Client: The site I am interested in has an aspartate on a loop between helices, with arginines and hydrophobic side chains nearby. The target is an ANTAR domain-containing protein from an unclassified Mycobacterium, possibly just one domain of it, and the binder is an antibody Fv.

Target: MIATAHPRPVWPADSVVWQATGIIMNRFDLDTEQALDVLRRMSQRCKRPMWQVAEEVVRHNDPVRAFQRLEEDGLNPD

Starting Fv: VH: EVQLVESGGGLVQPGGSLRLSCAASGFTISRSGSSWVRQAPGKGLEWVATIRRIGGKTYYLDSVKGRFTISRDSSKNTLYLQMNSLRAEDTAVYYCAPGTVVPRYYWGQGTLVTVSS VL: DIQMTQSPSSLSASVGDRVTITCKASQNIYLAVAWYQQKPGKAPKTLIYLASLLQTGVPSRFSGSGSGTDFTLTISSLQPEDFATYFCLQQRKYPYTFGQGTKVEIK

How does the Fv sit on it?

Consultant: Every structure and binding effect here is a computed prediction, not an experimental result. Numbering is sequential along each chain, H: and L: mark the heavy and light chains, and target residues have no prefix. The heavy chain surrounds that aspartate, Asp29, while the light chain covers the helices bearing Arg41, Val64 and Phe67. Each round is compared with the template, the leading design at that point.

Client: Begin with H:Val102→Ile. This CDR-H3 valine rests against Leu30.

Consultant: Predicted affinity is essentially unchanged, so the starting design remains the template. Isoleucine touches Val38 instead, and H:Thr100 loses its hydrogen bond to the Phe28 backbone. One hydrophobic contact seems to substitute for another.

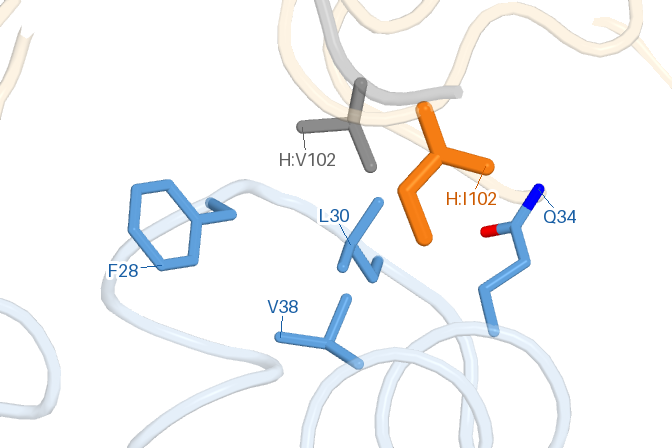
H:Val102→Ile beside Phe28, Leu30, Gln34 and Val38, with the old side chain gray, the new one orange and target residues blue. Throughout, dashed lines are the polar contacts of just the one model drawn; the discussion ignores those that don't recur across predictions.

Client: What about H:Ile51→Pro, in CDR-H2? The isoleucine only grazes Asp29.

Consultant: Predicted affinity decreases, and no reliable binding arrangement emerges. Proline restricts the backbone and lacks an amide hydrogen, so it may distort the stretch that presents H:Arg52 and H:Arg53 to the target.

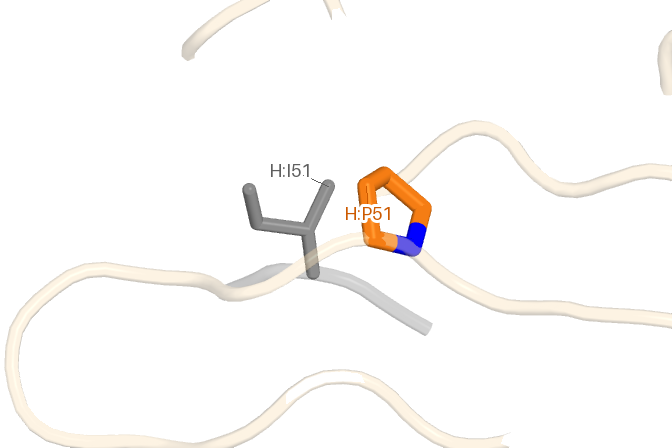
H:Ile51→Pro, with no target residue near enough to draw.

Client: L:Tyr49→Asn changes a framework tyrosine that lies against Arg41 and hydrogen-bonds to it.

Consultant: There is no real shift in predicted affinity, and the tyrosine stays. Asparagine makes no lasting target contact. Hydrogen bonds from L:Thr56 to Arg41, H:Arg52 to Asn26 and H:Thr100 to Phe28 also disappear, while H:Arg53 gains contact with Asp29. The tyrosine's hold on Arg41 appears dispensable.

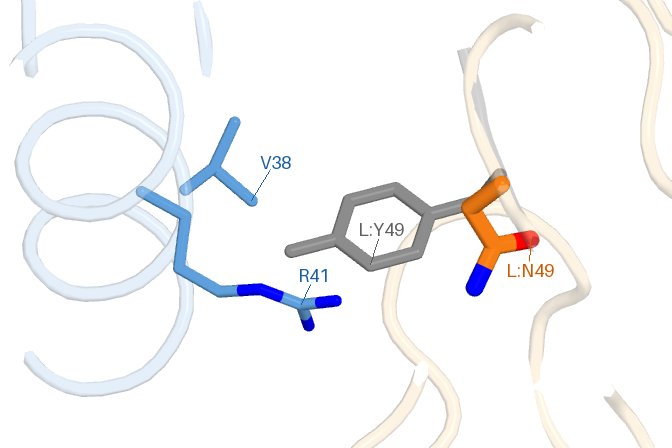
L:Tyr49→Asn with Val38 and Arg41.

Client: And L:Tyr96→Gln? That CDR-L3 tyrosine just brushes Arg27.

Consultant: Predicted affinity holds level, and the template stands. Glutamine has no consistent partner on the target, H:Arg53 again meets Asp29, and H:Arg52 loses its bond to the Asn26 side chain. The ring probably contributes little to the interface.

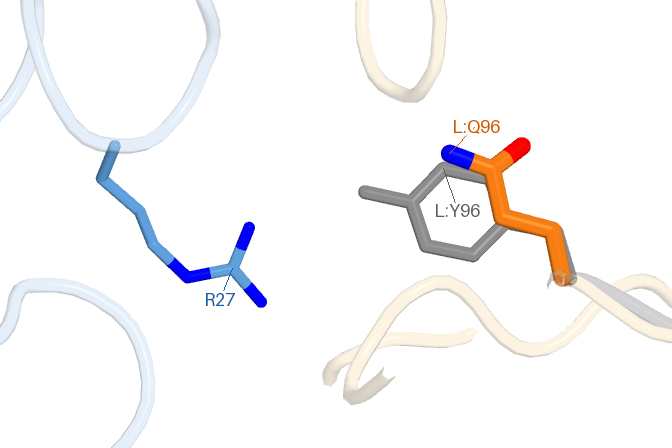
L:Tyr96→Gln next to Arg27.

Client: L:Thr56→Ala removes a CDR-L2 hydroxyl that hydrogen-bonds to Arg41.

Consultant: The change is neutral for predicted affinity and is not carried forward. Alanine hardly reaches Arg41. A hydrogen bond open to solvent often gains little over bonding to water, which may be the case here.

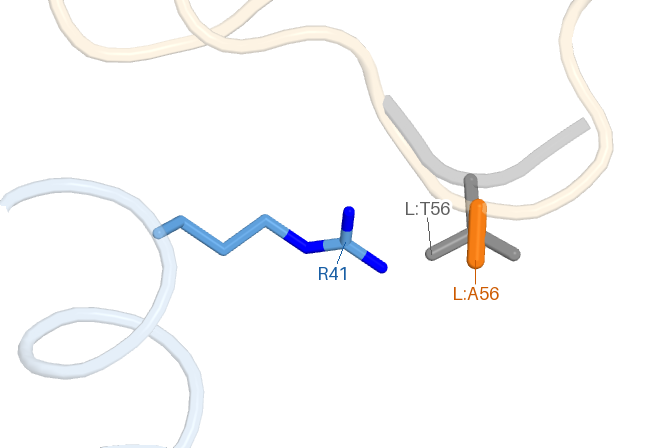
L:Thr56→Ala next to Arg41.

Client: Next is L:Leu31→Val, in CDR-L1, where leucine contacts Phe67 and Gln68.

Consultant: Predicted affinity increases greatly, and this becomes the template. Valine keeps both contacts and adds Val64. Across the interface, H:Arg53 gains contact with Asp29, while the hydrogen bonds from H:Arg52 to the Asn26 side chain and from H:Thr100 to Phe28 lapse. Those shifts also accompany neutral changes, so the likelier cause is local: valine's shape may seat the loop against this helix better than leucine's.

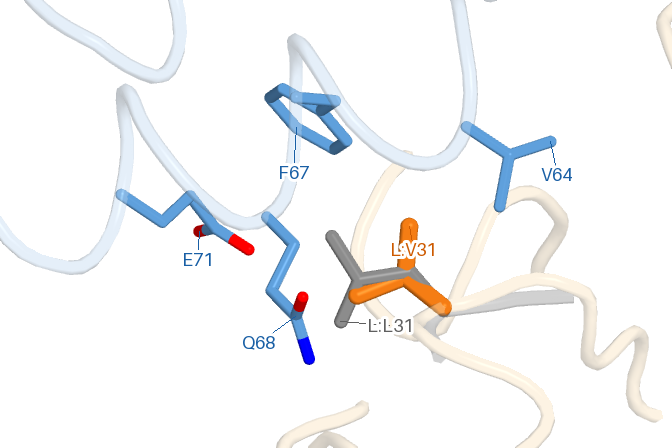
L:Leu31→Val among Val64, Phe67, Gln68 and Glu71.

Client: At the same position, what does L:Val31→Trp do? Valine is touching Val64, Phe67 and Gln68.

Consultant: It brings a large decrease in predicted affinity, so valine stays. The complex can no longer be modelled with confidence. A broad, rigid indole probably cannot fit between the loop and the helix.

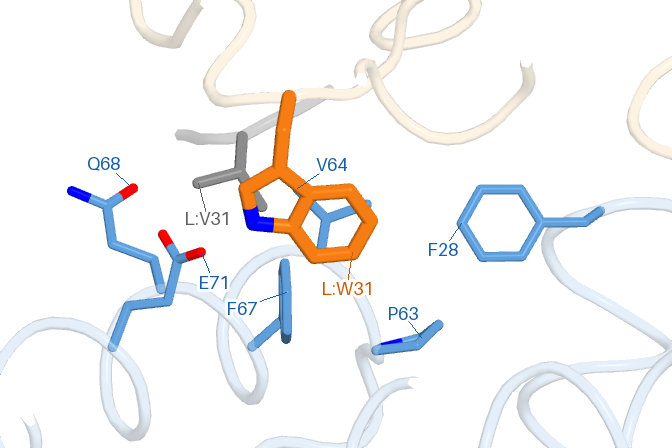
L:Val31→Trp with Phe28, Pro63, Val64, Phe67, Gln68 and Glu71.

Client: Consider L:Leu50→Tyr. This CDR-L2 leucine nestles against Phe28 and Phe67.

Consultant: Predicted affinity decreases, and leucine is retained. Tyrosine keeps both phenylalanines and reaches Val38. L:Ser52 now meets Arg45 and L:Arg92 meets Val64, but L:Leu53 comes off Phe67. Despite the added contacts, the larger ring may disturb the fit or put its hydroxyl in unfavorable, oily surroundings.

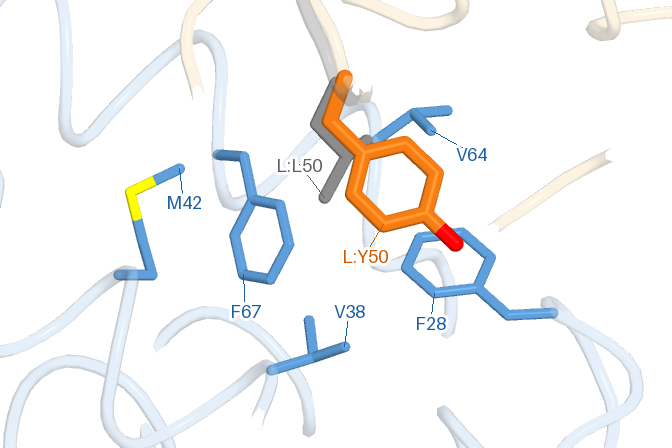
L:Leu50→Tyr among Phe28, Val38, Met42, Val64 and Phe67.

Client: How about H:Gly33→Ser, in CDR-H1? The glycine makes a backbone-to-backbone hydrogen bond with Asp29.

Consultant: Predicted affinity stays about where it is, as does the template. Serine lies against Asp29 without that bond. H:Thr100 recovers its bond to the Phe28 backbone, and H:Arg53 no longer leans on Asp29. There seems to be room for a small side chain, but no net reward.

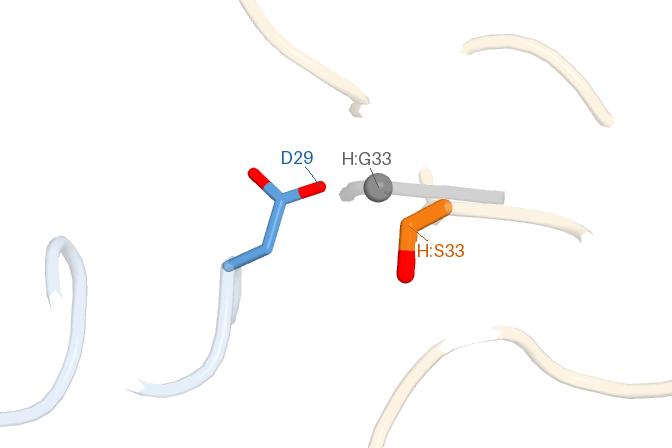
H:Gly33→Ser beside Asp29.

Client: L:Ala32→Phe replaces a CDR-L1 methyl group that touches Val64.

Consultant: Predicted affinity decreases sharply, and the Fv finds no dependable placement. If even alanine reaches Val64, the gap is presumably narrow, and a phenyl ring would push the partners apart. Alanine stays.

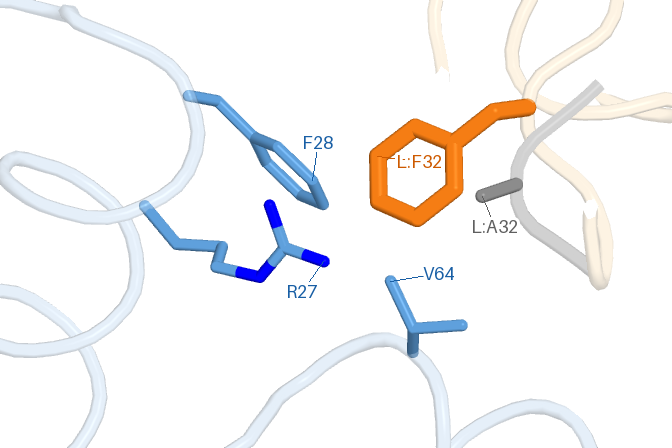
L:Ala32→Phe with Arg27, Phe28 and Val64.

Client: Then H:Arg52→Glu. In the template, this CDR-H2 arginine lies along Asp29, forms a salt bridge with it and hydrogen-bonds to the Asn26 backbone.

Consultant: The decrease in predicted affinity is large, with no trustworthy model of the complex, so arginine remains. Glutamate cannot donate that hydrogen bond, and it would put a negative charge beside Asp29. Attraction probably turns into repulsion.

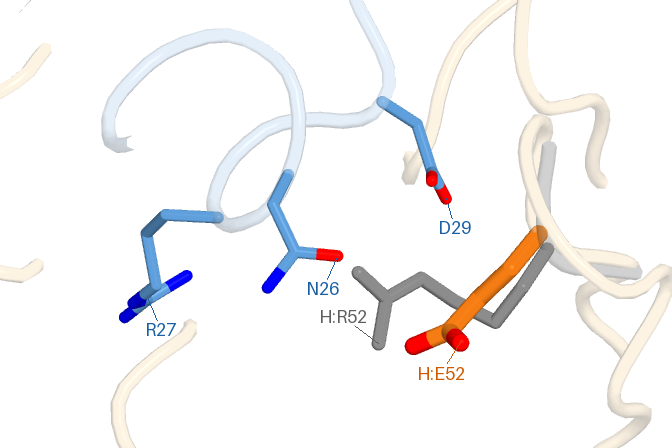
H:Arg52→Glu laid onto the template's pose, with Asn26, Arg27 and Asp29.

Client: What happens with H:Gly33→Arg? Again, the glycine's contact is its backbone bond to Asp29.

Consultant: Predicted affinity decreases, and glycine is kept. Arginine does touch Asp29 and form a salt bridge, but the backbone bond is gone. Serine loses that bond without penalty, so bulk or charge is the likelier problem, with H:Arg52 and H:Arg53 already gathered around this aspartate.

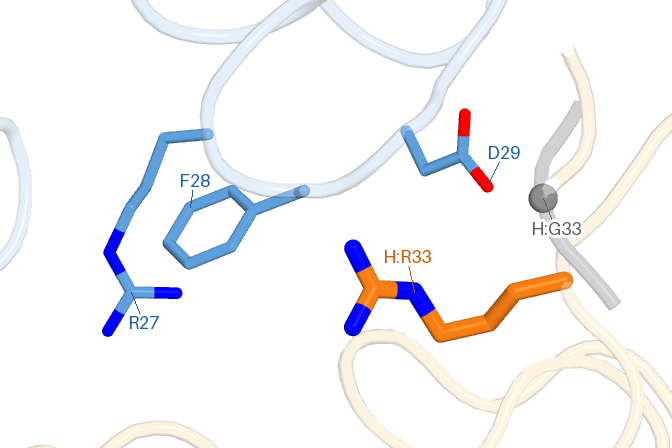
H:Gly33→Arg with Arg27, Phe28 and Asp29.

Client: Take L:Gln91→Asp, in CDR-L3. The glutamine's backbone hydrogen-bonds to Arg27.

Consultant: Here predicted affinity increases, and the aspartate joins L:Val31 in the template. It preserves the backbone bond and adds a salt bridge with Arg27, although L:Tyr30 slips off Val64. The new charge pairing is the likely gain, especially as the neighboring L:Arg92 puts a positive charge near Arg27.

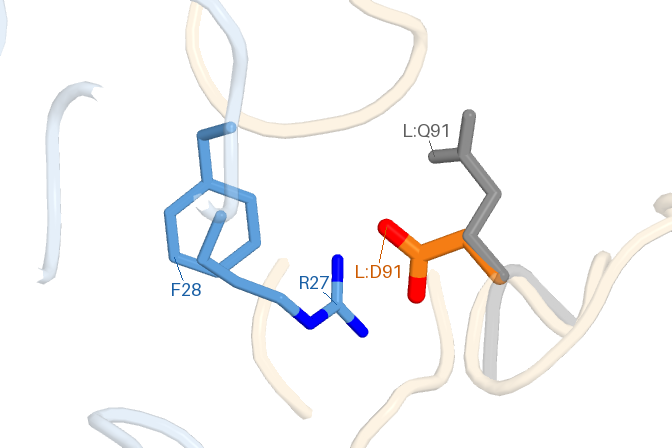
L:Gln91→Asp beside Arg27 and Phe28.

Client: H:Pro103→Ile changes a CDR-H3 proline that contacts Leu30.

Consultant: Predicted affinity is much the same, so the template keeps proline. Isoleucine holds on to Leu30 and extends to Gln34. Either nonpolar side chain seems adequate, and touching the polar glutamine apparently adds little.

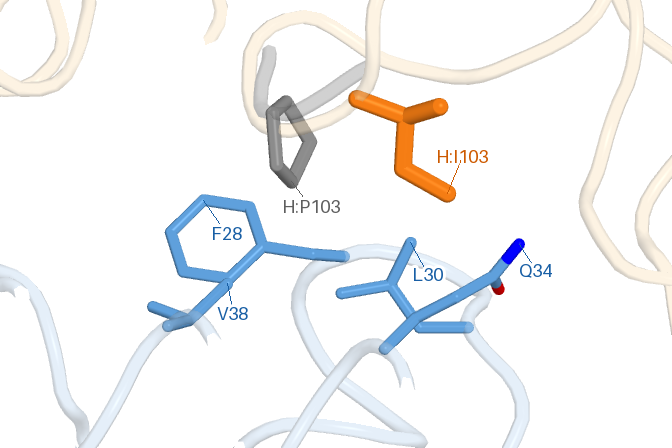
H:Pro103→Ile with Phe28, Leu30, Gln34 and Val38.

Client: Back in CDR-L1, what of L:Val31→Lys? The valine sits against Val64, Phe67 and Gln68.

Consultant: This change increases predicted affinity and enters the template. Lysine maintains those contacts and forms a salt bridge with Glu71. L:Tyr30 and L:Arg92 also pick up Val64, and L:Tyr49 gains a hydrogen bond to Arg41. Unlike tryptophan, lysine is slender and flexible, so its carbon chain can probably do valine's job while its charged tip reaches the glutamate.

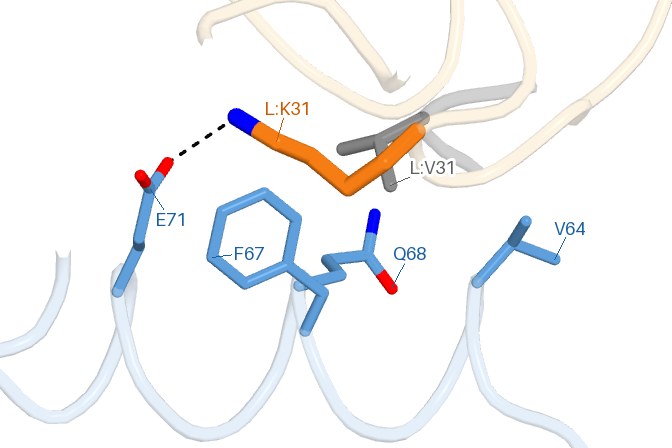
L:Val31→Lys among Val64, Phe67, Gln68 and Glu71.

Client: And H:Arg104→Leu? This CDR-H3 arginine has no persistent contact with the target.

Consultant: Predicted affinity decreases steeply, and the change is dropped. Leucine has no persistent contact either, and the only difference at the interface is a hydrogen bond gained between H:Arg52 and Asn26. The contacts do not explain the result. The arginine might support the loop's shape or contribute through long-range electrostatics.

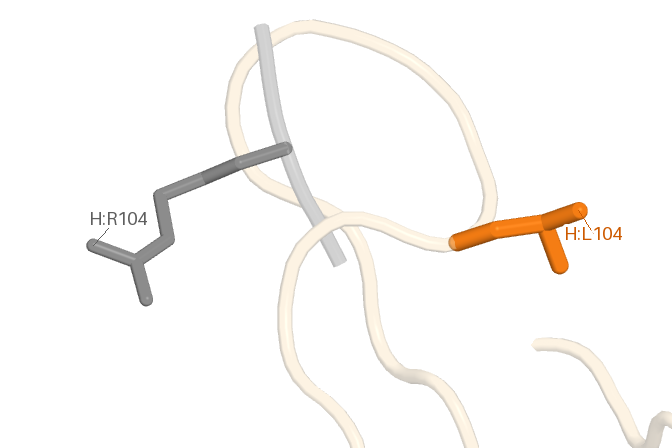
H:Arg104→Leu, with the old binder laid onto the new pose and no target residue near enough to draw.

Client: L:Lys93→Ser is in CDR-L3, at a lysine that also has no regular target partner.

Consultant: A decrease in predicted affinity follows, so lysine stays. Serine finds no partner, and again the contacts offer no explanation. Both this round and the previous one remove a positive charge, but a shared cause is only a guess.

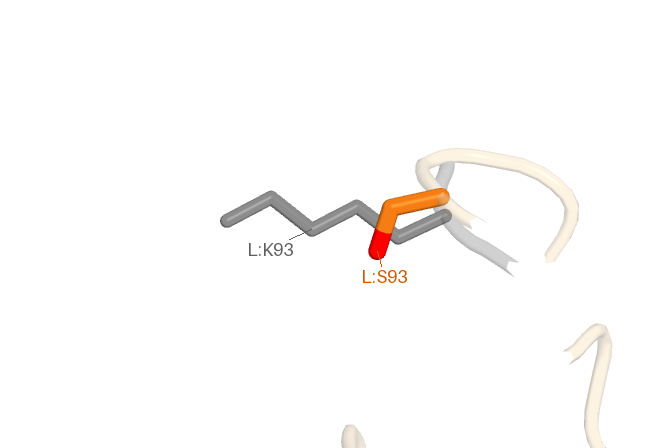
L:Lys93→Ser, with no target residue close enough to show.

Client: What about L:Arg92→Phe? This arginine forms a salt bridge with Asp62, touches Val64 and sits near the like charge of Arg27.

Consultant: Predicted affinity decreases, leaving the template as it is. Phenylalanine keeps Val64 but cannot pair with Asp62, while H:Arg31 gains contact with Asp31 and Gln34. The salt bridge seems to be worth more than relief from the repulsion with Arg27.

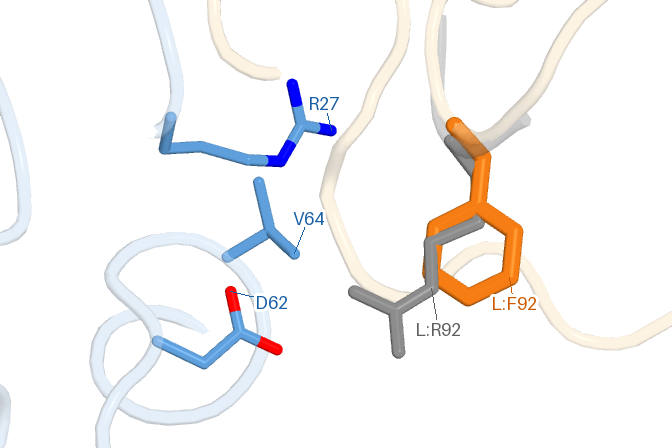
L:Arg92→Phe with Arg27, Asp62 and Val64.

Client: Which design comes out best overall?

Consultant: The one carrying L:Leu31→Lys + L:Gln91→Asp. Its predicted affinity increases greatly over the start, and its interface is modelled with confidence.

Final Fv: VH: EVQLVESGGGLVQPGGSLRLSCAASGFTISRSGSSWVRQAPGKGLEWVATIRRIGGKTYYLDSVKGRFTISRDSSKNTLYLQMNSLRAEDTAVYYCAPGTVVPRYYWGQGTLVTVSS VL: DIQMTQSPSSLSASVGDRVTITCKASQNIYKAVAWYQQKPGKAPKTLIYLASLLQTGVPSRFSGSGSGTDFTLTISSLQPEDFATYFCLQDRKYPYTFGQGTKVEIK

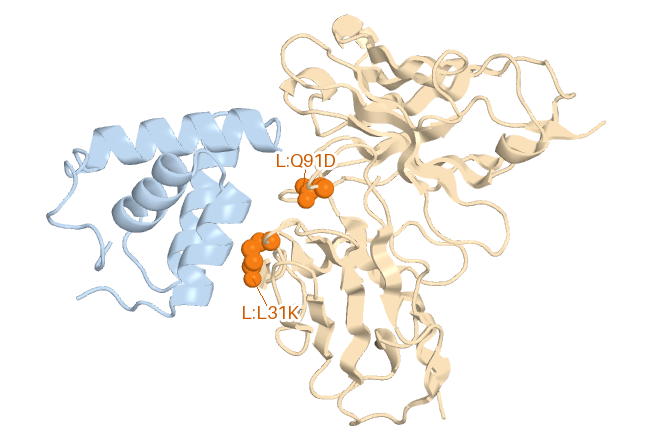
The whole final complex, with the target pale blue, the binder pale orange and side chains that differ from the start as orange spheres.

Client: So what does this target want from a binder?

Consultant: The predictions favor a close fit against the Val64 and Phe67 helix, with charges paired around it. Position L:31 is best served by lysine, which lies along that helix and reaches Glu71, with valine the runner-up. The fit also favors a tiny alanine at L:32 and leucine at L:50, against Phe28 and Phe67. In CDR-L3, aspartate at L:91 complements Arg27, and arginine at L:92 complements Asp62. The Asp29 loop is best met by arginine at H:52, with glycine or serine at H:33.

The side-chain bonds to Arg41 from L:49 and L:56 look individually optional, as does the ring at L:96, and H:102 and H:103 each accept isoleucine without benefit. The predictions argue against aromatic rings at L:31, L:32, L:50 and L:92, a negative charge at H:52, arginine at H:33 and proline at H:51. They also favor keeping H:Arg104 and L:Lys93, even though neither steadily touches the target.